# Designing a nanobody against a Nocardioides DUF2695 protein

How does a binder grip a surface with plenty of charge and little hydrophobic bulk? This site, on a DUF2695 domain-containing protein from Nocardioides, combines several arginines and two glutamates with a loop of mostly small residues. Burying such polar groups strips away their water, a cost the binder must repay with well-placed partners.

Target sequence: MSETSVALEAERYLQAVVEAEPQEGECLVCFVTRMVEEHGCDTTYLWARRFRDLRSPTATGLEKRYWERLITCDCLIGHAHRLVQELMVRDVHTDELEPPLHQPSCAGVRRTSTQACANWERVRRA

Starting nanobody: EVQLVESGGGVVQPGGSLRLSCVASRILFSDNDMAWYRQTPGNQRDWLATIDSDGDADYADSVKGRFTVSRDNAKNTVYLQMNSLRPEDTALYYCRDMWDSYWGQGTLVTVSS

In silico complex, binder last:
């Protein structure tokens, strides 16, 4: 890649980050998971705050509730959740349950909810 | 570890009633919104009702007027009173801690003649 081509890709990437919004019917955890995968985590609640500000602006306690649970950033929100078992697929080589290749469509929530849709469960400590 | 245990499921005739219970352990129950969902084979889990920490409830249109959610914070328990049951209410019923997304294992309700 030339230096000019690299600069253009960087500019397009930054534009995509600025413009990223939740899709129709997408819940907070689906959105945060997708955004961290696509754009990364800056060690803050950037994506969770964006979701909240656009979909549920009165939910001002969102960050505090996660912080109190030691879930201190977007990537930790993602790591705190996994797909419910009936959405997992069995890997033919390891015989272990794995996430599907394509994330299932969000099960939806009320538009103003900041909670995870029905596809998600909290990861339990072993 | 967090546990949610549903109970009260069973077999009932159409038009009948059941009361489901969900007992929560090792969570800050009084601060959390709690919800009921149900699931039929091959389908996503369907939201039915949510009760917030203040006791205010909201319902899916399909159950409004027939189902009532309530909570007893002293017992860490949420209830679902189901009246006027129909065969299409046959499902596995789950309670859920909405703030932390913990699920119970479900209790089966069968409505058949």
């Amino acid at each position: 890649m030339s230096e000019t081509s690299v600069a253009l890709e960087a500019e397009r990437y930054l534009q995509a980050v600025v413009e990223a919004e939740p899709q129709e019917g997408e819940c907070l955890v689906c959105f945060v998971t997708r955004m961290v995968e696509e754009h990364g985590c800056d060690t803050t609640y950037l994506w969770a705050r964006r979701f909240r500000d656009l979909r549920s602006p009165t939910a001002t306690g969102l960050e505090k509730r996660y912080w109190e649970r030691l879930i201190t950033c977007d990537c930790l929100i993602g790591h705190a959740h996994r797909l419910v078992q009936e959405l997992m697929v069995r890997d033919v080589h390891t015989d272990e349950l794995e996430p599907p290749l394509h994330q299932p469509s969000c099960a939806g929530v009320r538009r103003t909810s900041t909670q995870a849709c029905a596809n998600w469960e909290r990861v339990r400590r072993a | 570890e967090v546990q949610l245990v549903e109970s009260g499921g069973g077999v009932v005739q159409p038009g009948g009633s059941l009361r489901l219970s969900c007992v929560a352990s090792r969570i800050l129950f009084s601060d959390n919104d709690m919800a009921w969902y149900r699931q039929t084979p091959g389908n996503q889990r369907d939201w039915l009702a949510t009760i917030d920490s203040d006791g205010d409830a909201d319902y899916a249109d399909s159950v409004k007027g027939r189902f009532t959610v309530s909570r007893d914070n002293a017992k860490n328990t949420v209830y679902l009173q189901m009246n006027s049951l129909r065969p299409e209410d046959t499902a596995l019923y789950y309670c859920r801690d909405m703030w932390d997304s913990y699920w119970g294992q479900g209790t089966l309700v069968t409505v058949s003649s």

All structures and effects described here are computed by a structural model and remain unverified by experiment. Residues are numbered sequentially along each chain, without an antibody numbering scheme. CDR1, CDR2 and CDR3 are the nanobody's variable loops. Each trial is compared with the parent sequence, meaning the best design so far.

## Trial 1: N32Q

Binder Asn32, in CDR1, hydrogen-bonds to target Arg65. Which direction does predicted binding move with N32Q?

Result: Upward, and N32Q joins the parent sequence. The longer Gln32 gives up that bond and only grazes target Arg69. Binder Glu1 gains a salt bridge with target Arg124, while binder Arg96 loses a hydrogen bond to the backbone of target Trp120. These mixed changes offer no clear explanation.

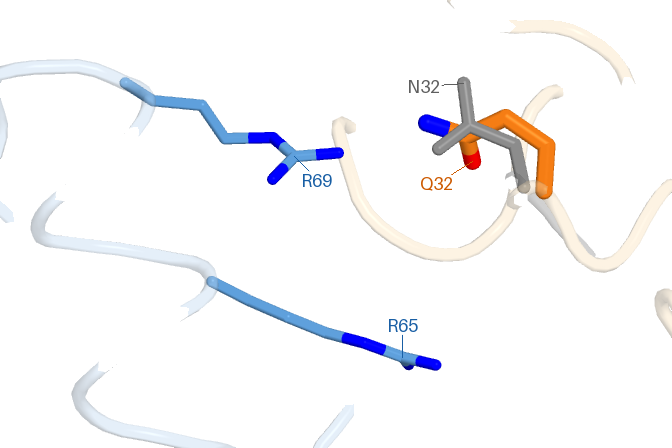
N32Q near target Arg65 and Arg69, with the old side chain gray, the new one orange and target residues blue. Only one of the repeated predictions is pictured each time, with dashes for its possible hydrogen bonds; the text follows the consensus of the predictions, so the two can differ.

## Trial 2: D58Q/S101H

Binder Asp58, in CDR2, forms a salt bridge with target Arg110. Binder Ser101, in CDR3, rests against target Glu121 and makes a backbone-to-backbone hydrogen bond with target Arg122. What does D58Q/S101H do to complex formation?

Result: It is predicted to be strongly disfavoured. Gln58 only brushes Arg110, though binder Trp47 now lies against it. His101 trades serine's contacts for target His81 and Ala116, and binder Arg45 leaves target Val84. The bulky ring may disrupt the backbone pairing, but either swap could be responsible.

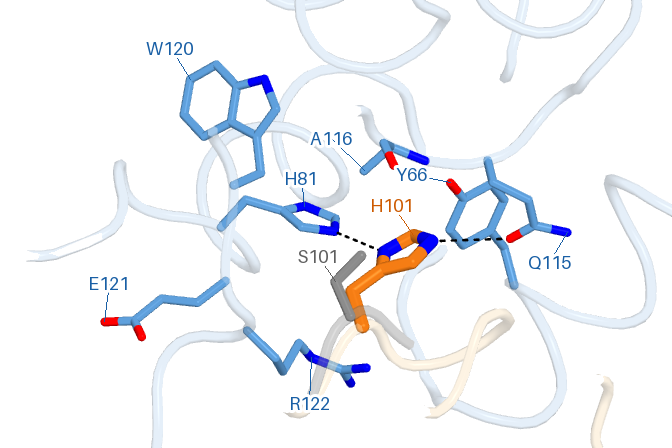
S101H among target His81, Ala116, Glu121 and Arg122.

## Trial 3: D31N/Y102D

Binder Asp31, in CDR1, lightly touches target Arg65, and binder Tyr102, in CDR3, lies against target Arg122 and Arg124. Would you estimate that D31N/Y102D strengthens, weakens or preserves binding?

Result: Weakens it greatly, by this prediction. The model finds no reliable bound arrangement. Aspartate's charge might seem suited to arginines, but it lacks the flat ring they can lean on. The charge removed at position 31 may also matter.

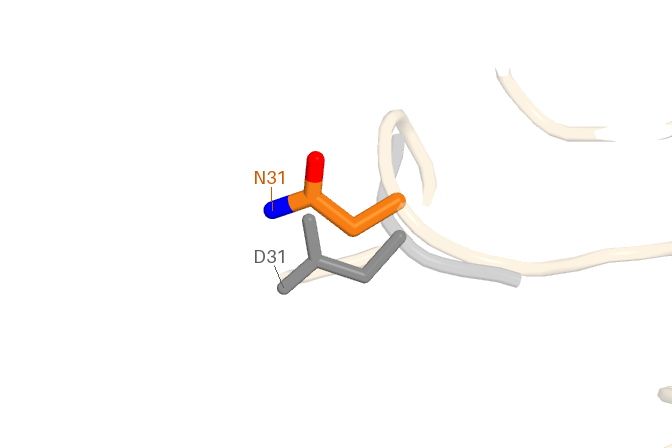
D31N laid onto the parent pose, with no target residue close enough to draw.

## Trial 4: R96H

Binder Arg96, in CDR3, hydrogen-bonds to the backbone of target Ala116. Would R96H be a gain or a loss for binding?

Result: A large predicted loss, with no dependable pose. Histidine is shorter and usually neutral, so it probably cannot replace arginine as a long-reaching donor to backbone carbonyls.

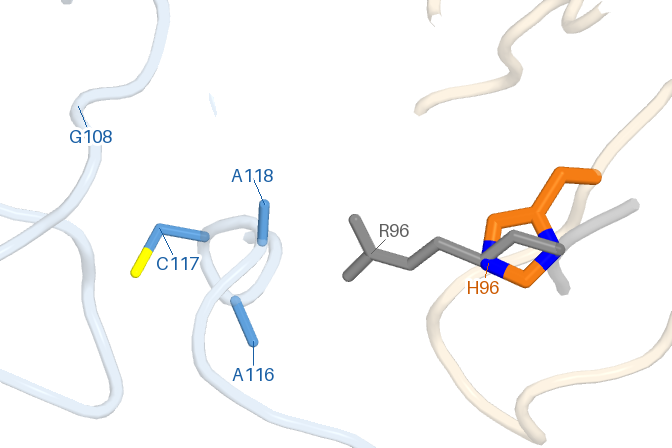
R96H beside target Ala116, Cys117 and Ala118.

## Trial 5: M98R

Binder Met98, in CDR3, nestles against target Gln115. Is the M98R variant a stronger or weaker binder than the parent sequence?

Result: Much weaker, the model predicts, and its placement is uncertain. Arginine is flexible like methionine, but its charged tip may be costly to bury where a nonpolar chain sat.

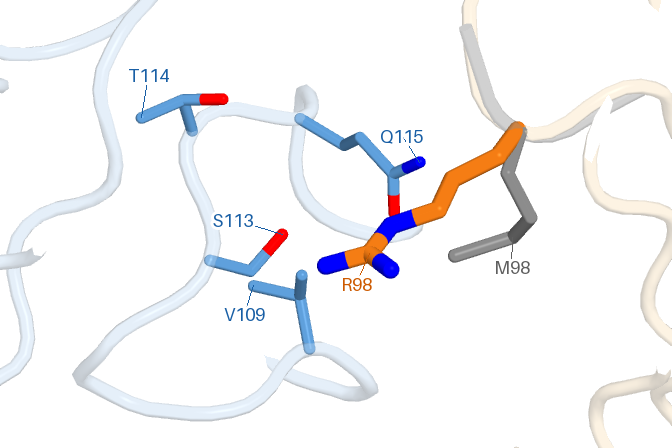
M98R laid onto the parent pose, near target Val109, Thr114 and Gln115.

## Trial 6: D33E/D58S

Binder Asp33, in CDR1, hydrogen-bonds to target Gln115, while binder Asp58 has its salt bridge with target Arg110. How would you characterise the impact of D33E/D58S on the bound state?

Result: It is predicted to be greatly stabilised, and both swaps join N32Q in the parent sequence. Glu33 keeps the bond to Gln115, and Ser58 has no lasting target contact. Binder Arg96 regains its bond to the backbone of target Trp120, and framework Trp103 settles against target Val84.

Glutamate's extra reach, or release from the salt bridge, may let the nanobody seat better. Neither swap can be credited alone, but that salt bridge appears dispensable here.

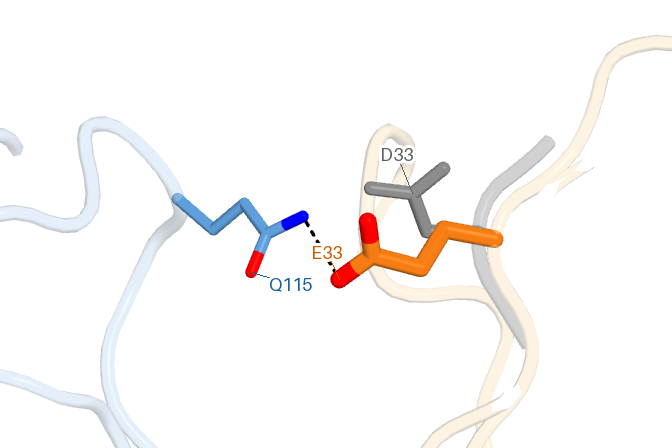
D33E beside target Gln115.

## Trial 7: M98T/D100T

Binder Met98 contacts target Gln115, and binder Asp100, also in CDR3, forms salt bridges with target Arg69 and Arg122. Which way does binding move with M98T/D100T?

Result: Sharply downward in the prediction, with no convincing complex. Threonine has neither methionine's length nor aspartate's charge, and either shortfall could account for this.

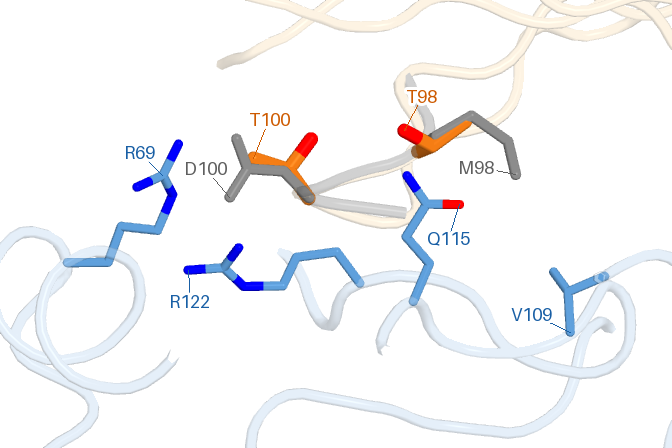
M98T/D100T laid onto the parent pose, near target Arg69, Gln115 and Arg122.

## Trial 8: D31T/S101G

Binder Asp31 now has no consistent target contact, while binder Ser101 meets target Glu121 and pairs with the backbone of target Arg122. Can you predict the effect of D31T/S101G on complex formation?

Result: It is expected to be strongly disfavoured. Thr31 also makes no stable contact. Gly101 keeps the backbone bond but loses the packing on Glu121. Binder Asp100 and Trp103 add backbone hydrogen bonds, yet binder Glu33 and Trp99 leave target Gln115, and Trp103 leaves target Val84. Glycine's flexibility may let the loop shift, though this pair cannot establish that.

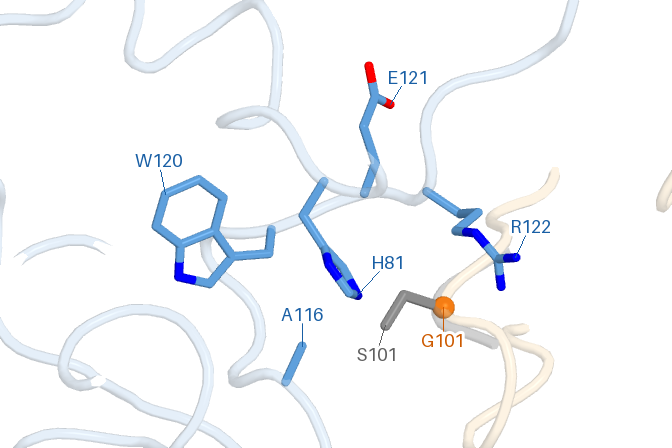
S101G near target Trp120, Glu121 and Arg122.

## Trial 9: M98F/D100G

Binder Met98 lies against target Gln115, and binder Asp100 bridges target Arg69 and Arg122. What is your best estimate for M98F/D100G: is binding strengthened, weakened or preserved?

Result: Greatly weakened, by this computed estimate, and no trustworthy pose emerges. Glycine cannot form the salt bridges, and phenylalanine puts a rigid ring in place of a pliable chain. Their separate effects are unresolved here.

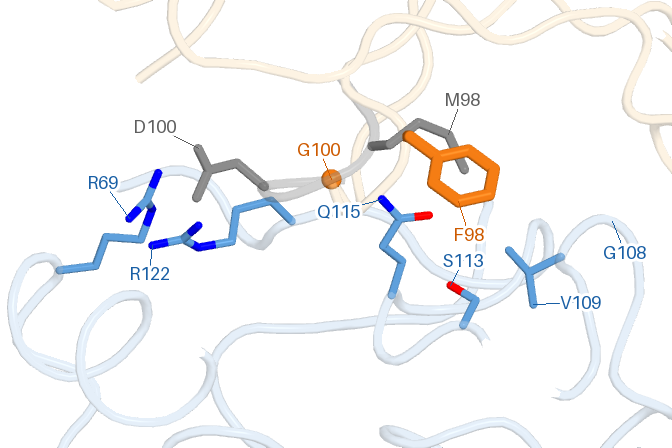
M98F/D100G laid onto the parent pose, near target Arg69, Gln115 and Arg122.

## Trial 10: M98F

Binder Met98, against target Gln115, now changes while binder Asp100 stays. Would M98F alone be a gain or a loss?

Result: A large predicted loss, without a well-defined complex. Since a nonpolar ring and a charged chain both fare badly, this spot likely needs methionine's slim shape as well as its neutrality.

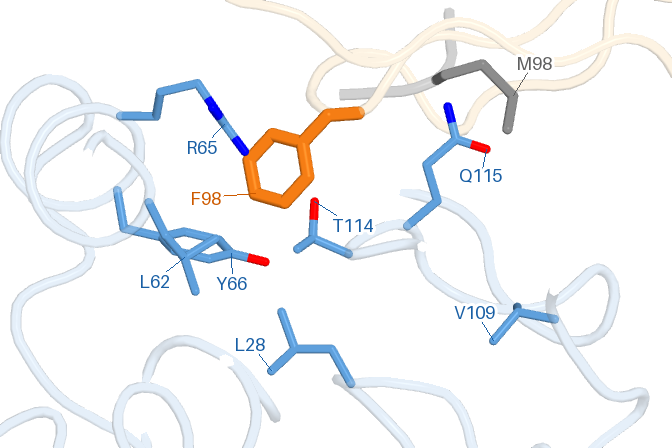
M98F near target Arg65, Tyr66, Val109 and Gln115.

## Trial 11: R96G/Y102F

Binder Arg96 now hydrogen-bonds to the backbones of target Ala116, Cys117 and Trp120. Binder Tyr102 rests on target Arg122 and Arg124. Does R96G/Y102F bind more strongly or more weakly than the parent sequence?

Result: Far more weakly, as modelled, and the nanobody cannot be placed reliably. Phenylalanine preserves the ring, whereas glycine removes all of arginine's side-chain donors. R96G is the likelier cause, but Y102F is untested alone.

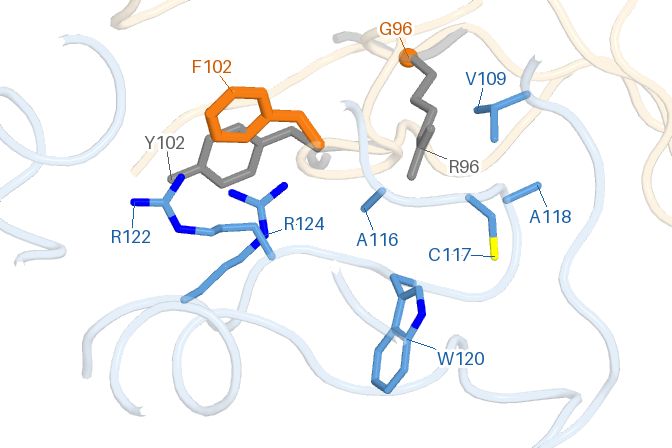
R96G/Y102F laid onto the parent pose, near target Ala116, Cys117, Trp120, Arg122 and Arg124.

## Trial 12: D100R/S101D

Binder Asp100 pairs with target Arg69 and Arg122, and binder Ser101 sits against target Glu121 while bonding to the Arg122 backbone. How does D100R/S101D affect the bound state?

Result: It is predicted to be severely destabilised, leaving the pose in doubt. Each swap would bring like charges together, arginine beside arginines and aspartate beside glutamate, so repulsion is a plausible cause.

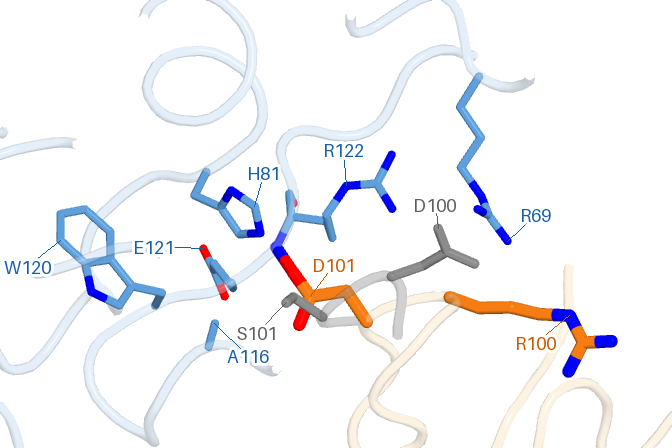
D100R/S101D near target Arg69, Glu121 and Arg122.

## Trial 13: R96Q/S101W

Binder Arg96 holds the backbone of target Ala116, Cys117 and Trp120, and binder Ser101 adjoins target Glu121 and Arg122. In which direction does R96Q/S101W move binding?

Result: Steeply downward, by prediction, with no settled arrangement. Glutamine offers fewer donors than arginine, and tryptophan may crowd the space serine occupies. Either could be enough.

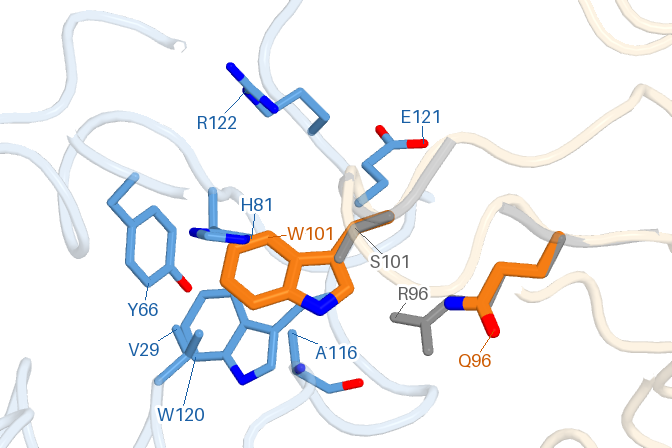
R96Q/S101W laid onto the parent pose, near target His81, Ala116, Trp120 and Glu121.

## Trial 14: R96Q

Binder Arg96, the partner of that stretch of target backbone, now changes by itself. What outcome do you predict for complex formation with R96Q?

Result: It is predicted to be heavily disfavoured, with no credible pose even though binder Ser101 remains. As with histidine, being able to hydrogen-bond seems insufficient without arginine's reach, charge and spread of donors.

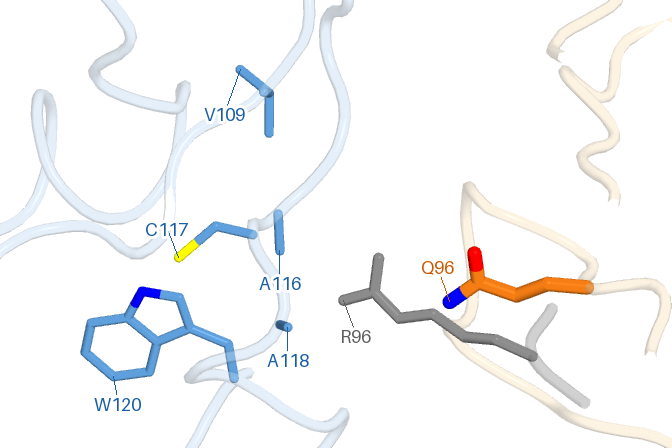
R96Q beside target Ala116, Cys117 and Trp120.

## Trial 15: M98F/S101G

Binder Met98 touches target Gln115, and binder Ser101 contacts target Glu121 and Arg122. By your estimate, does M98F/S101G strengthen, weaken or preserve binding?

Result: Weakens it markedly, according to the model, which cannot settle on a complex. M98F alone does the same, and any flexibility added by glycine appears not to rescue it.

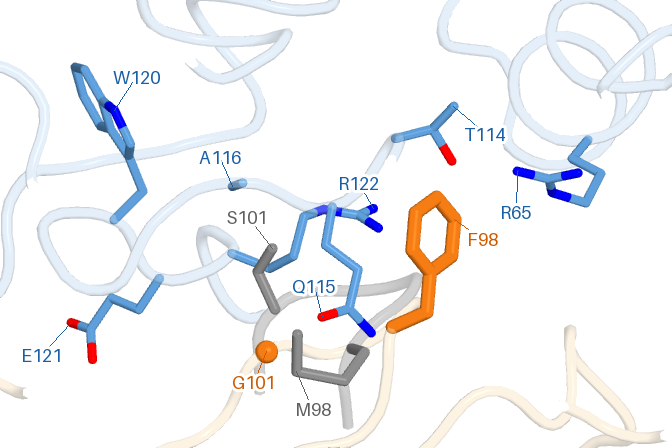
M98F/S101G near target Gln115, Glu121 and Arg122.

## Trial 16: S101G

Binder Ser101 packs against target Glu121 and pairs with the backbone of target Arg122. Is S101G by itself a gain or a loss for binding?

Result: A large predicted loss. Gly101 only skims target Trp120, Glu121 and Arg122. As in trial 8, binder Asp100 and Trp103 gain backbone bonds to target Arg122 and Arg124 respectively, while binder Glu33 and Trp99 lose target Gln115. That shift therefore needs no D31T, suggesting that serine helps hold CDR3 in position.

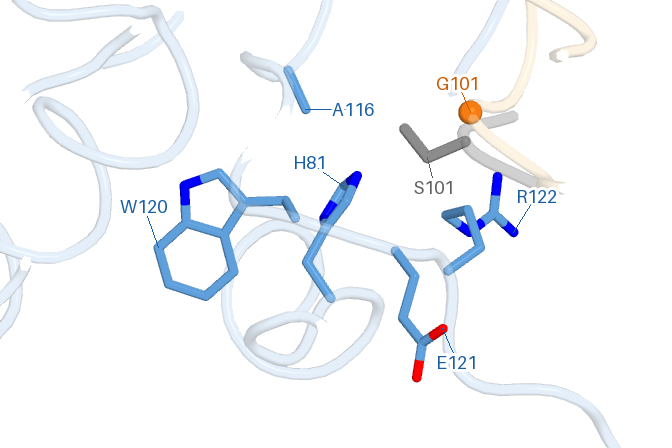
S101G alone, beside target Trp120, Glu121 and Arg122.

## Trial 17: R96A/D100E

Binder Arg96 bonds to the backbone of target Ala116, Cys117 and Trp120, and binder Asp100 engages target Arg69 and Arg122. Is R96A/D100E a stronger or weaker binder than the parent sequence?

Result: Predicted to be much weaker, with an unreliable pose. Alanine cannot make arginine's side-chain bonds, which may suffice as an explanation. Glutamate retains the negative charge, but its own effect is masked.

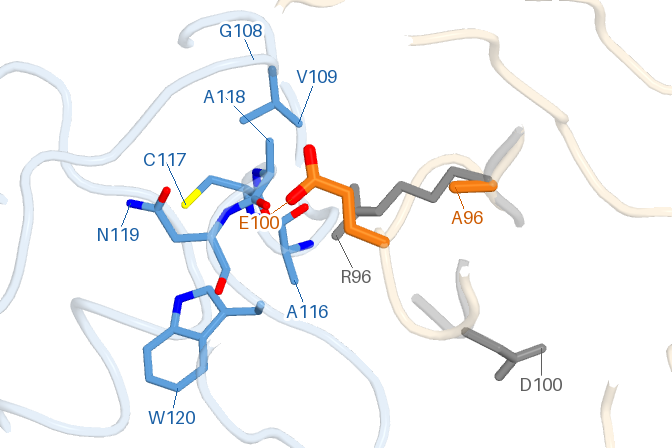
R96A/D100E laid onto the parent pose, near target Ala116, Cys117 and Trp120.

## Trial 18: D100E/S101P

Binder Asp100 forms salt bridges with target Arg69 and Arg122, and binder Ser101 pairs with the Arg122 backbone. How would you describe the impact of D100E/S101P on the bound state?

Result: It is predicted to be greatly destabilised, and no clear pose remains. Proline lacks a backbone NH and constrains the loop, which could spoil the pairing. Glutamate's extra length may contribute too.

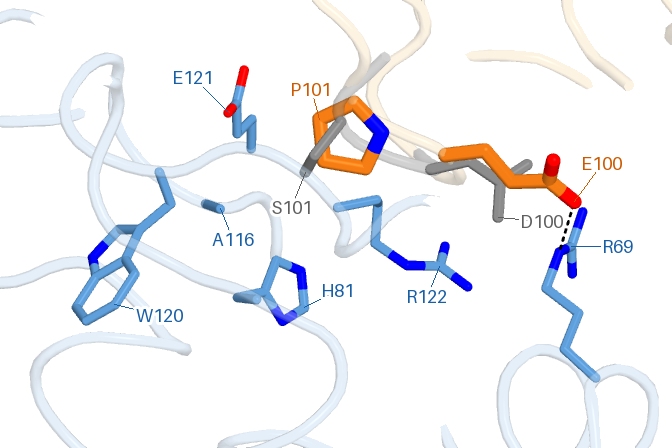
D100E/S101P near target Arg69, Glu121 and Arg122.

## The final design

The best design carries N32Q/D33E/D58S. It is predicted to bind far better than the starting nanobody, with a confidently modelled interface.

Final sequence: EVQLVESGGGVVQPGGSLRLSCVASRILFSDQEMAWYRQTPGNQRDWLATIDSDGDASYADSVKGRFTVSRDNAKNTVYLQMNSLRPEDTALYYCRDMWDSYWGQGTLVTVSS

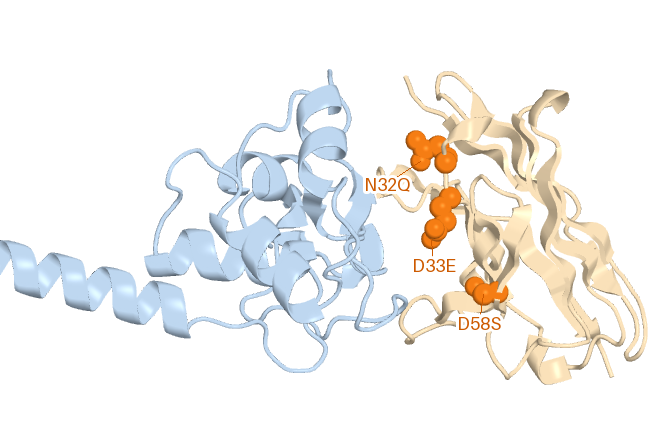
The final complex, with the target pale blue, the binder pale orange and side chains that differ from the start as orange spheres.

## What this target wants from a binder

The predictions favour keeping CDR3 intact, and single swaps give the clearest evidence at three binder positions. Position 96 suits arginine, bonding to the backbone of target Ala116, Cys117 and Trp120. Position 98 suits slim, nonpolar methionine against target Gln115. Position 101 suits serine, small but less flexible than glycine, beside target Glu121 and Arg122.

Binder Asp100 supplies negative charge between target Arg69 and Arg122, and binder Tyr102 offers a ring to target Arg122 and Arg124. Both change only in paired swaps, so their importance is less certain. Binder Trp99, against target Arg65 and Gln115, is untested, as is the framework, where Gln39 and Arg45 engage target Glu86 and Trp103 covers target Val84, Ala118 and Glu121.

The predicted gains come from CDR1 and CDR2: glutamine at binder position 32, and glutamate at 33 together with serine at 58. The model argues against shortening Arg96, putting a ring or positive charge at 98, or placing glycine at 101. More tentatively, it disfavours bulk or proline at 101 and like charges facing the target's charged side chains.